# A minibinder for a bacterial CULT domain

The target is a CULT domain-containing protein from Desulfatirhabdium butyrativorans. Its binding site spans several strands and the loops around them, mixing aromatic and aliphatic side chains with charged ones. The binder has 78 residues and four helices. All structures and binding effects here are inferred by computation, and none is measured.

Target sequence: MSMVSAADATALRLKGKPERFSDALLDPGIGVRRKRETASRKEPIRCVACREPVTEERYRIVVQDSHVHVFTNPYGIVFEIGCFELAPGCRLVGLHSDEFTWFAGFSWQIAVCCGCEGHLGWRFTSDIRVFWALVLDRLT

Starting binder: SKEERRAIRKELKSLSKEERKEVMKEVREEYKDLDLNDKEAVDEYQFFIILFMDLNPDFEPELRPAKALLAPGGGNGQ

Structure prediction before any mutation:
């Protein structure tokens, strides 16, 4: 019986097989949620291009029922953004605009990395609230 | 590259405002037929749009059509 079928050995390998791609996609927040429930994480979130600290995990917030939003701008460019209450590593460029705002009642300014000046997202401002929407593909 | 972008910024800062405006017009002409599927070209044009507004905020009205490339989200969903 130690020479059991190749199917049995294959089943054990497949159970341990790193098709964890789908598991990682399904559970990216579960492990992090456990740590966040016990303590605030101070881990920096950095610009992918220059590694400058931009914000921190503890600054993530929910806006309009989600932290993450995906939207398509007027030119058809897709942005996946995360919402943050502070982004100390960002600098603002340009004037306020309320054109094409994803968040009703908010105006926006372009936000760039203080280290490399690459576009990271926007700061949104209303009468009572300010938050940062940062393009997640540009953070690491 | 970051080194190239820093060199471009330094060069543009050394120009007069009138010279920067001429460069702005040349860049806009170069990108008039931008292929939105060319991610590197989109990123490079976005860099220039931001840089021109950063160095000369009063260029923003002339850049407004191009600024829509950087607008956050479409009005359709909201």
């Amino acid at each position: 019986m130690s020479m059991v079928s190749a199917a049995d050995a294959t089943a054990l390998r497949l159970k341990g097989k790193p098709e964890r791609f789908s598991d990682a996609l399904l559970d990216p927040g579960i492990g992090v949620r456990r740590k966040r429930e016990t303590a605030s994480r101070k881990e920096p979130i950095r610009c992918v291009a220059c590694r400058e600290p931009v914000t921190e995990e503890r600054y993530r917030i929910v806006v309009q029922d989600s932290h993450v939003h995906v939207f398509t701008n007027p030119y058809g460019i897709v942005f996946e953004i995360g919402c943050f209450e502070l982004a100390p590593g960002c600098r603002l460029v340009g004037l306020h605009s309320d054109e094409f705002t994803w968040f009703a009642g908010f105006s926006w300014q372009i936000a760039v990395c203080c280290g490399c000046e690459g576009h990271l997202g926007w700061r949104f401002t209303s009468d009572i609230r300010v938050f940062w929407a940062l393009v997640l593909d540009r953070l690491t | 590259s970051k080194e190239e972008r820093r060199a471009i910024r330094k060069e543009l800062k050394s120009l007069s405002k009138e010279e920067r405006k001429e460069v702005m017009k040349e860049v806009r002409e170069e990108y008039k037929d931008l292929d939105l599927n060319d991610k590197e070209a989109v990123d490079e044009y976005q860099f220039f749009i931001i840089l021109f507004m950063d160095l000369n905020p009063d260029f923003e009205p002339e850049l407004r059509p191009a600024k829509a490339l950087l607008a956050p989200g479409g009005g359709n969903g909201q």

Each design adds mutations to the parent sequence, meaning the best binder so far, and is compared with it. Mutations always refer to binder positions.

## Helix 4 and the target's strands

Design 1, E60->K + P65->Q + L69->M + L70->F, is predicted to destabilize the complex. In helix 4, M69 and F70 keep the contacts of the leucines they replace, the former with target N73, Y75 and I77, the latter with target I110, H119 and W122. However, the pose shifts, K60 loses the hydrogen bond to the target's L95 backbone, and Q65 loses a backbone hydrogen bond to target Y75. These losses may contribute, but no mutation is tested alone.

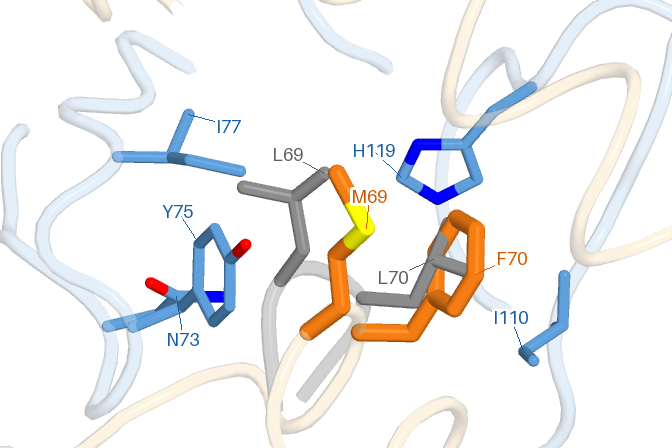
L70->F and L69->M near target N73, Y75, I77, I110 and H119, with the old binder laid onto the new pose and old side chains in gray, new ones in orange and target residues in blue. Each close-up shows one of several predicted models, with close polar atoms joined by dashes; a bond that most other predictions lack is treated as absent in the text.

With R9->W + D54->H + E60->L + G74->P, design 2 has much weaker predicted binding and no reliable placement on the target. In the parent sequence, R9 of helix 1 forms a salt bridge with target E117, and D54 of helix 3 forms one with target R91. Removing both charges plausibly costs more than the new rings can repay, though the changes at 60 and 74 may also matter.

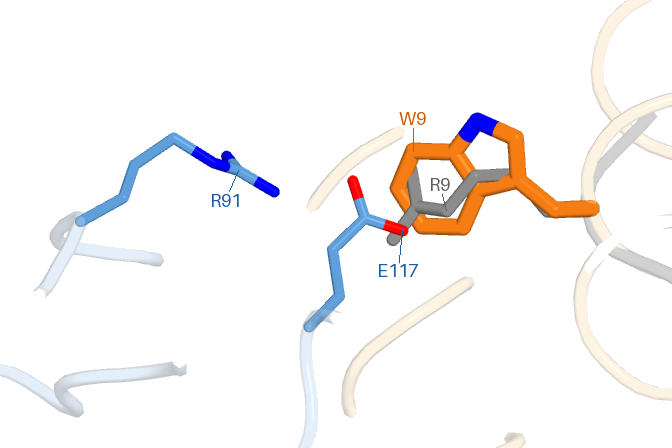
R9->W beside target R91 and E117, with the variant laid onto the earlier design's pose.

Design 3 carries I50->L + L69->T, and its predicted affinity is far lower. The model cannot settle on a pose. The original I50, in helix 3, rests against target V93, I110, V112 and H119. Leucine is equally hydrophobic but branches differently, while threonine at 69 offers target Y75 and I77 a shorter, more polar partner. Either could spoil the fit.

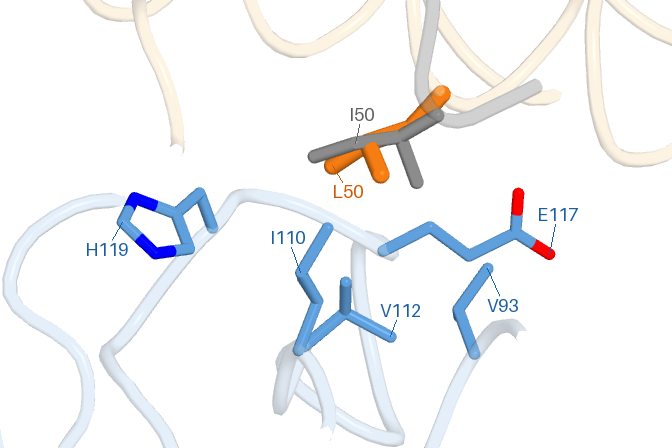
I50->L among target V93, I110, V112, E117 and H119.

The modelled interface deteriorates in design 4, E60->R + Q78->E. R60 only grazes target G94 and L95, giving up the glutamate's hydrogen bond, and E78 in the tail finds no lasting partner. As the pose shifts, binder Q46 gains a hydrogen bond to target R138, but P65 and A68 lose their hold on target Y75. Arginine can only donate hydrogen bonds, so it probably cannot take over the role of E60.

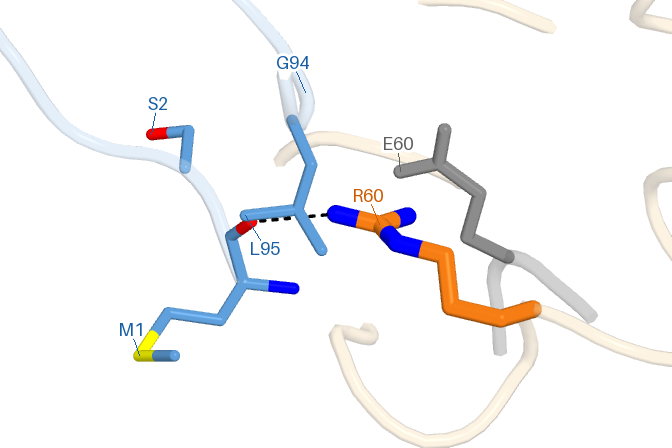
E60->R near target G94 and L95.

For design 5, K2->N + R6->Q + I50->K + P72->A, predicted binding is much weaker, and no dependable complex emerges. R6 has no stable contact to lose, but K2 normally lies against target C50 and C116, and P72, just past helix 4, sits among target W108, W122 and F124. Alanine offers those aromatic rings less surface than proline does, and lysine at 50 brings a charge to a largely nonpolar patch. Both are likely liabilities.

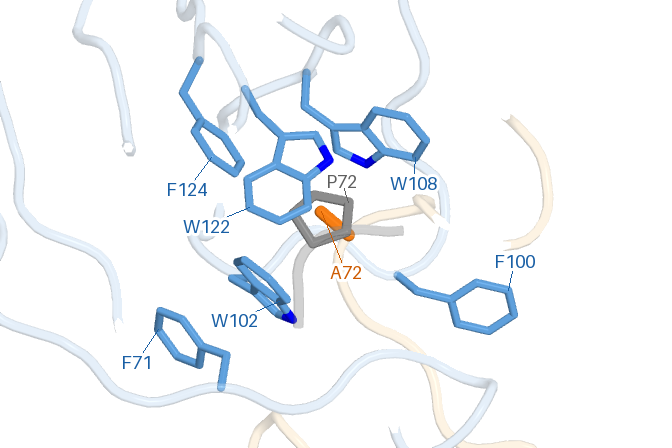
P72->A with target F71, F100, W102, W108, W122 and F124.

Q46->D + I50->Y + E60->M + K67->T, design 6, is predicted to destabilize the complex severely. Its placement is uncertain too. The mutations replace K67, which leans on target W108, remove the E60 hydrogen bond, and put a charge near target I77, F79 and R138. Tyrosine may also be too bulky at 50. Leucine, lysine and tyrosine there all accompany a lost pose, suggesting a need for isoleucine's shape, although each comes with other mutations. The starting binder remains the parent sequence.

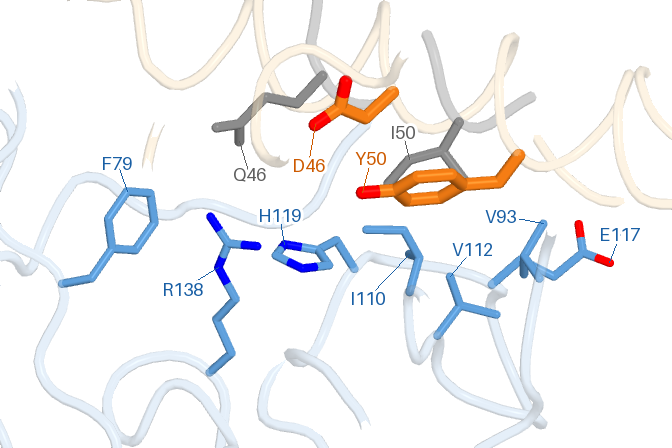
I50->Y and Q46->D near target F79, V93, I110, V112, H119 and R138.

## The end of helix 4 and the target's aromatic loops

Design 7 combines D43->S + P65->G + A68->L + A71->N, and predicted binding is stronger. L68 still packs against target Y75 and adds a backbone hydrogen bond to target N73. N71 keeps the alanine's contacts with target N73, P74 and F100, and exchanges packing on W108 for a hydrogen bond to the E99 backbone. A larger nonpolar group beside the tyrosine and an amide beside the loop backbone both make chemical sense, but neither can be credited alone.

S43 and G65 only brush the target. The pose shifts, bringing binder R5 against target C116 and binder K39 into a salt bridge with target D137. The hydrogen bonds from binder P65 and E60 disappear, so neither seems essential. This design becomes the parent sequence.

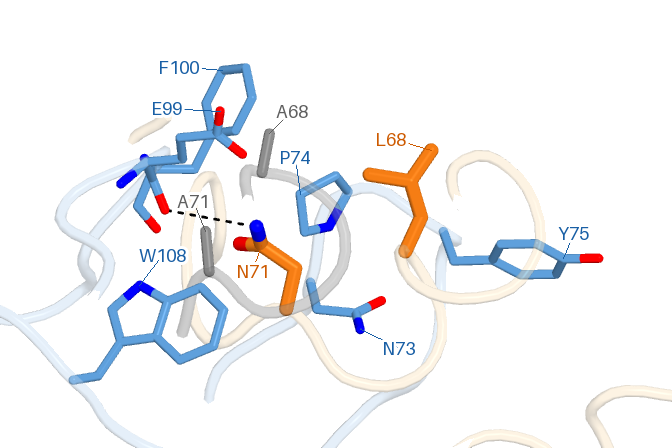
A71->N and A68->L alongside target N73, P74, Y75, E99, F100 and W108.

Predicted affinity is lower for design 8, E4->R + Q46->S + R64->I + L70->F. R4 gains contact with target L14, I64 makes no lasting contact, and F70 keeps the leucine's partners. S46, presumably too short, loses the glutamine's hydrogen bond to target R138. The pose moves, and the recently gained links from binder R5, K39 and N71 to target C116, D137 and E99 are lost, which may outweigh the new contact.

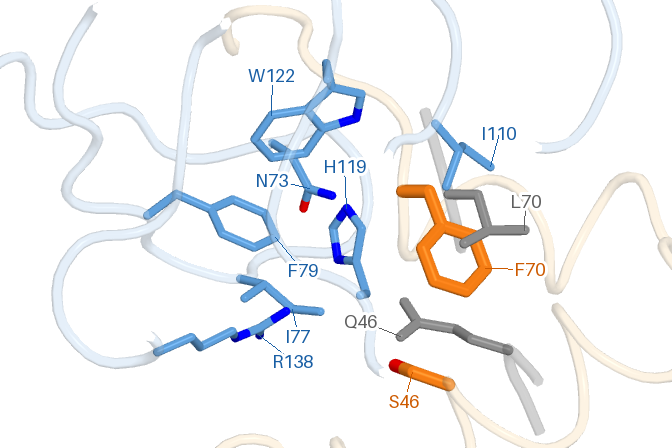
L70->F and Q46->S near target I77, F79, I110, H119, W122 and R138.

In design 9, K2->A + Y31->F + L68->V + L70->Q, the modelled interface deteriorates sharply. A2 keeps target C50 but loses G115, C116 and the salt bridge to E52. V68 loses the backbone hydrogen bond to target N73, and Q70 no longer packs on target H119. Position 31 stays out of contact. Binder N71 and P72 also rearrange, with P72 losing its backbone-to-backbone bond to target W102. The damage appears to be spread over both ends of the binder.

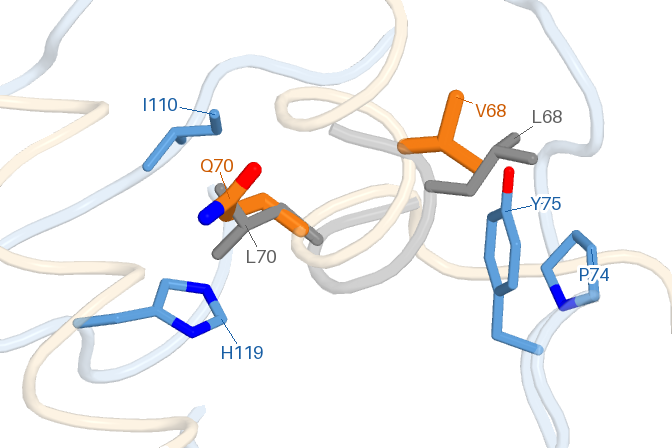
L70->Q and L68->V with target P74, Y75, I110 and H119.

## The charged edge and the binder's loops

Design 10, K21->R + D54->E, is predicted to stabilize the complex. Position 21, in helix 2, has no regular target partner before or after. E54 keeps the aspartate's salt bridge to target R91 and its packing on V93, while the pose shifts. The longer acid may reach the arginine more comfortably, but the unchanged contacts do not explain the gain. Both mutations are carried forward.

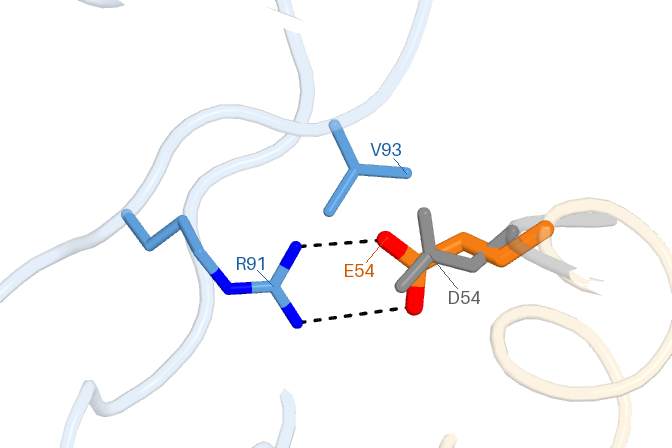
D54->E next to target R91 and V93.

Predicted affinity is higher with S1->G + L36->P, design 11. G1 just skims target A49. In the loop before helix 3, P36 packs on target I77, whereas the leucine lies on Y75 and G76. Binder L34 takes over at Y75, and binder V42 also meets I77. Proline restricts the backbone and may hold the loop in a shape that covers this nonpolar surface better. The pair joins the parent sequence.

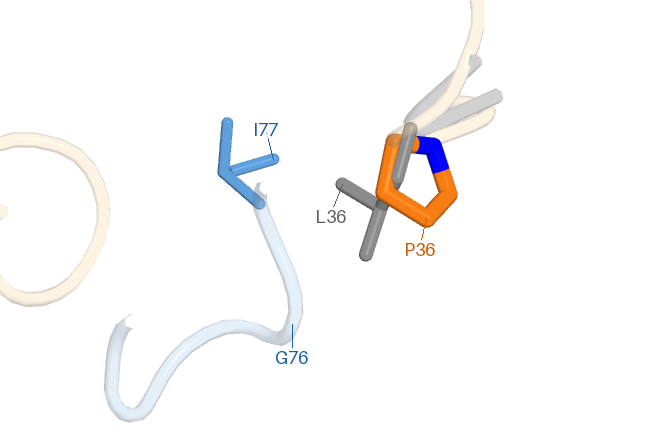
L36->P near target G76 and I77, with the old binder laid onto the new pose.

Design 12, L34->V + Q78->L, leaves predicted binding essentially unchanged. V34 still packs on target Y75, while L78 loses the glutamine's contact with target F71. This suggests that a smaller aliphatic residue suffices at 34 and that the tip of the tail adds little. Neither mutation is kept.

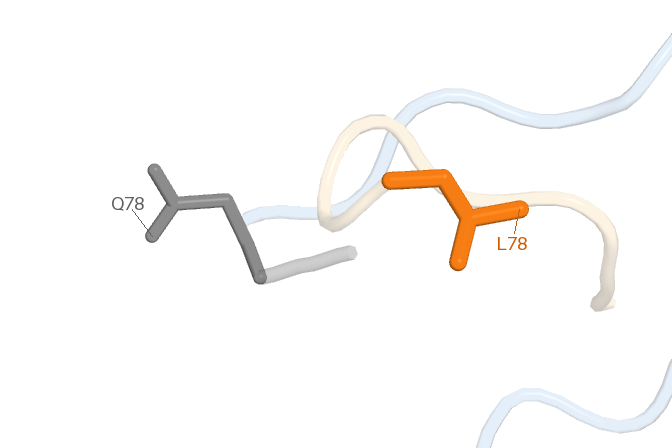
Q78->L, with the old binder laid onto the new pose and no target residue close enough to draw.

## The interface around helices 3 and 4

The modelled interface deteriorates with design 13, E40->D + L70->M. D40, in helix 3, gains contact with target F21, and M70 keeps the packing on target I110 and H119 and the backbone hydrogen bond to W122. The only loss is the hydrogen bond from binder N71 to target E99. Flexible methionine may seat this segment less precisely than leucine, though the contacts offer little explanation.

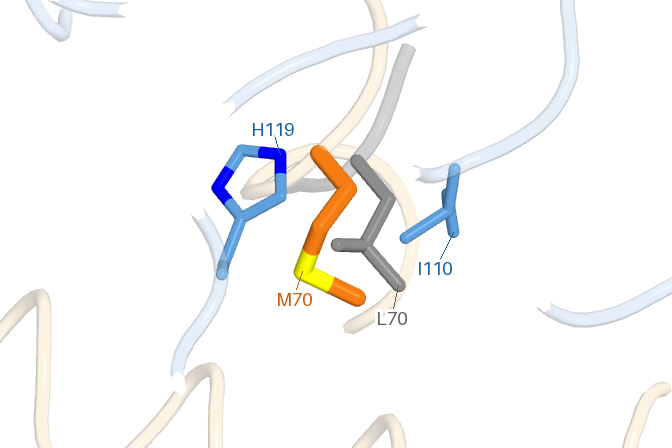
L70->M against target I110 and H119.

Design 14 introduces L68->W + L69->E and has far weaker predicted binding. Both residues keep their backbone hydrogen bonds to target N73, but W68 leaves target Y75 for F100, and E69 loses target I77. Binder P72 loses its backbone-to-backbone bond with target W102, and a new salt bridge from binder R64 to target E99 does not compensate. The large ring and the charge probably fit the surface around target Y75 and I77 less well than leucines do.

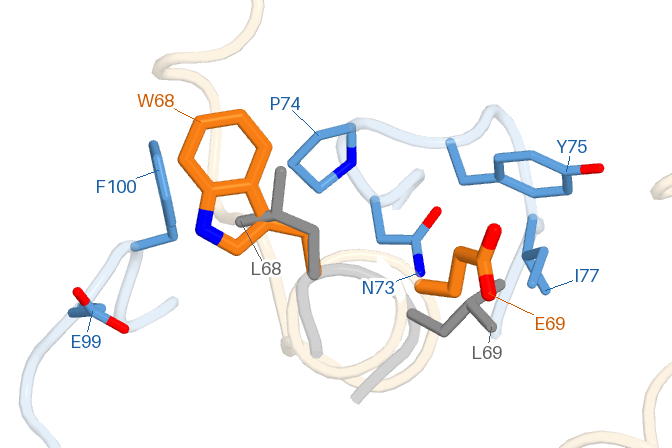
L69->E and L68->W with target N73, P74, Y75, I77, E99 and F100.

E40->A + L70->N, design 15, is predicted to destabilize the complex. Neither E40 nor A40 holds a target contact, which points toward position 70 as the likelier cause. Like glutamine, asparagine there keeps target I110 and W122 but loses H119, while binder N71 picks up target W108. Phenylalanine and methionine retain H119 yet also appear in designs with lower predicted affinity, so leucine's shape probably matters as well as its hydrophobicity.

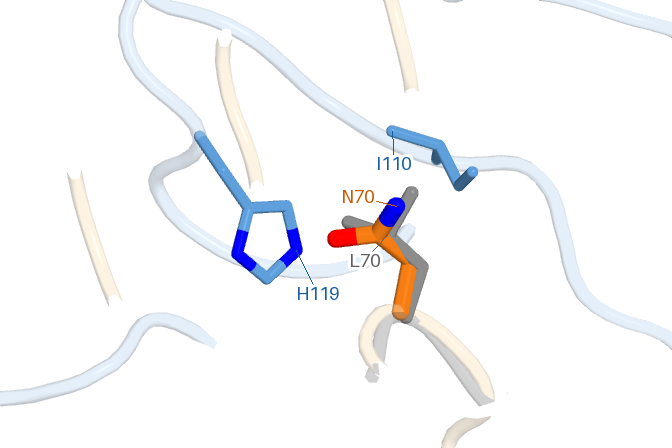
L70->N beside target I110 and H119.

Predicted affinity falls steeply in design 16, K39->R + S43->D + F47->L + P72->E, which yields no trustworthy pose. In the parent sequence, K39 bonds to target D137 and the V78 backbone, S43 grazes target R138, F47 rests on target E117, and P72 nestles among target W102, W108, W122 and F124. Glutamate seems poorly suited to that aromatic pocket. Like alanine, it lacks proline's rigid ring, although the helix 3 mutations may share the blame.

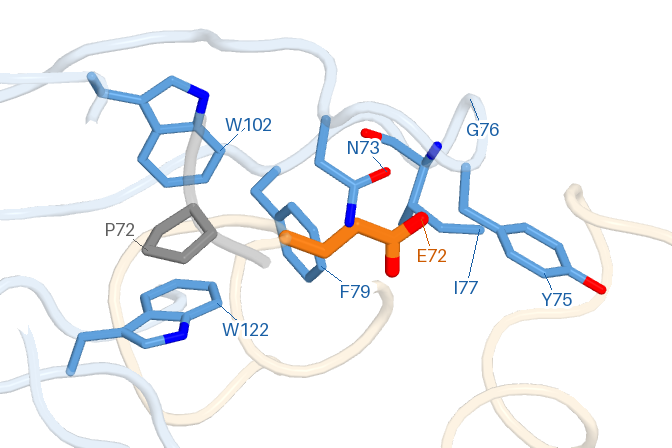
P72->E near target N73, Y75, I77, F79, W102 and W122, with the variant laid onto the earlier design's pose.

Design 17, E4->N + E22->Q + Q46->H + E54->F, gives much weaker predicted binding, again without a credible placement. E4 and E22 have little or no target contact, but Q46 hydrogen-bonds to target H119 and R138, and E54 pairs with target R91. Phenylalanine cannot form that salt bridge, and histidine, like aspartate or serine, may not reproduce the reach and geometry of the glutamine amide.

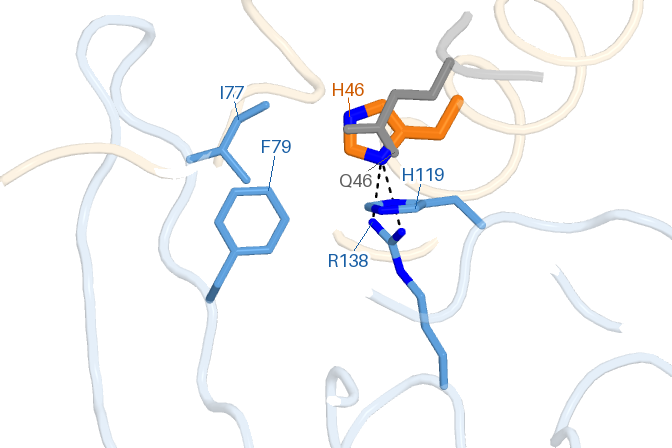
Q46->H among target I77, F79, H119 and R138.

## What the target wants from a binder

The best binder is design 11, carrying S1->G + K21->R + L36->P + D43->S + D54->E + P65->G + A68->L + A71->N. Its predicted binding is far stronger than that of the starting binder, and its interface is modelled with confidence.

Final binder: GKEERRAIRKELKSLSKEERREVMKEVREEYKDLDPNDKEAVSEYQFFIILFMELNPDFEPELRGAKLLLNPGGGNGQ

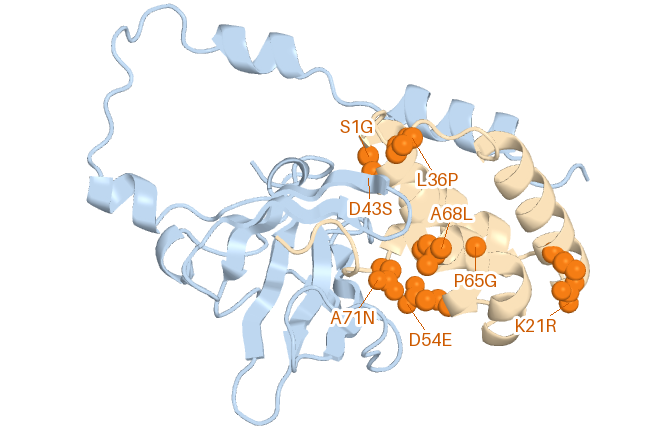
The whole final complex, with the target in pale blue, the binder in pale orange and side chains that differ from the start as orange spheres.

The predictions favor a closely fitted nonpolar center, with isoleucine at binder position 50 against target V93, I110, V112 and H119, and leucines at 68 to 70 against target Y75, I77, I110 and H119. They favor asparagine at 71 beside the target's E99 backbone and proline at 72 in the aromatic pocket, with the backbone of this stretch bonding to target N73, F100, W102 and W122. Binder P36, V42 and an aliphatic residue at 34 add cover over target Y75 and I77.

Around that center, the models prefer complementary polar pairs: binder K2 with target E52, binder R9 with target E117, binder K39 with target D137, binder Q46 with target H119 and R138, and an acid at binder position 54, glutamate in the best design, with target R91.

The predictions argue against charged or polar residues at 50, 69, 70 and 72, aromatic bulk at 50, 68 and 70, and loss of the acid at 54. Even conservative swaps at 50 and 70 look risky. Because every design changes several residues, these preferences are inferences from combinations of mutations.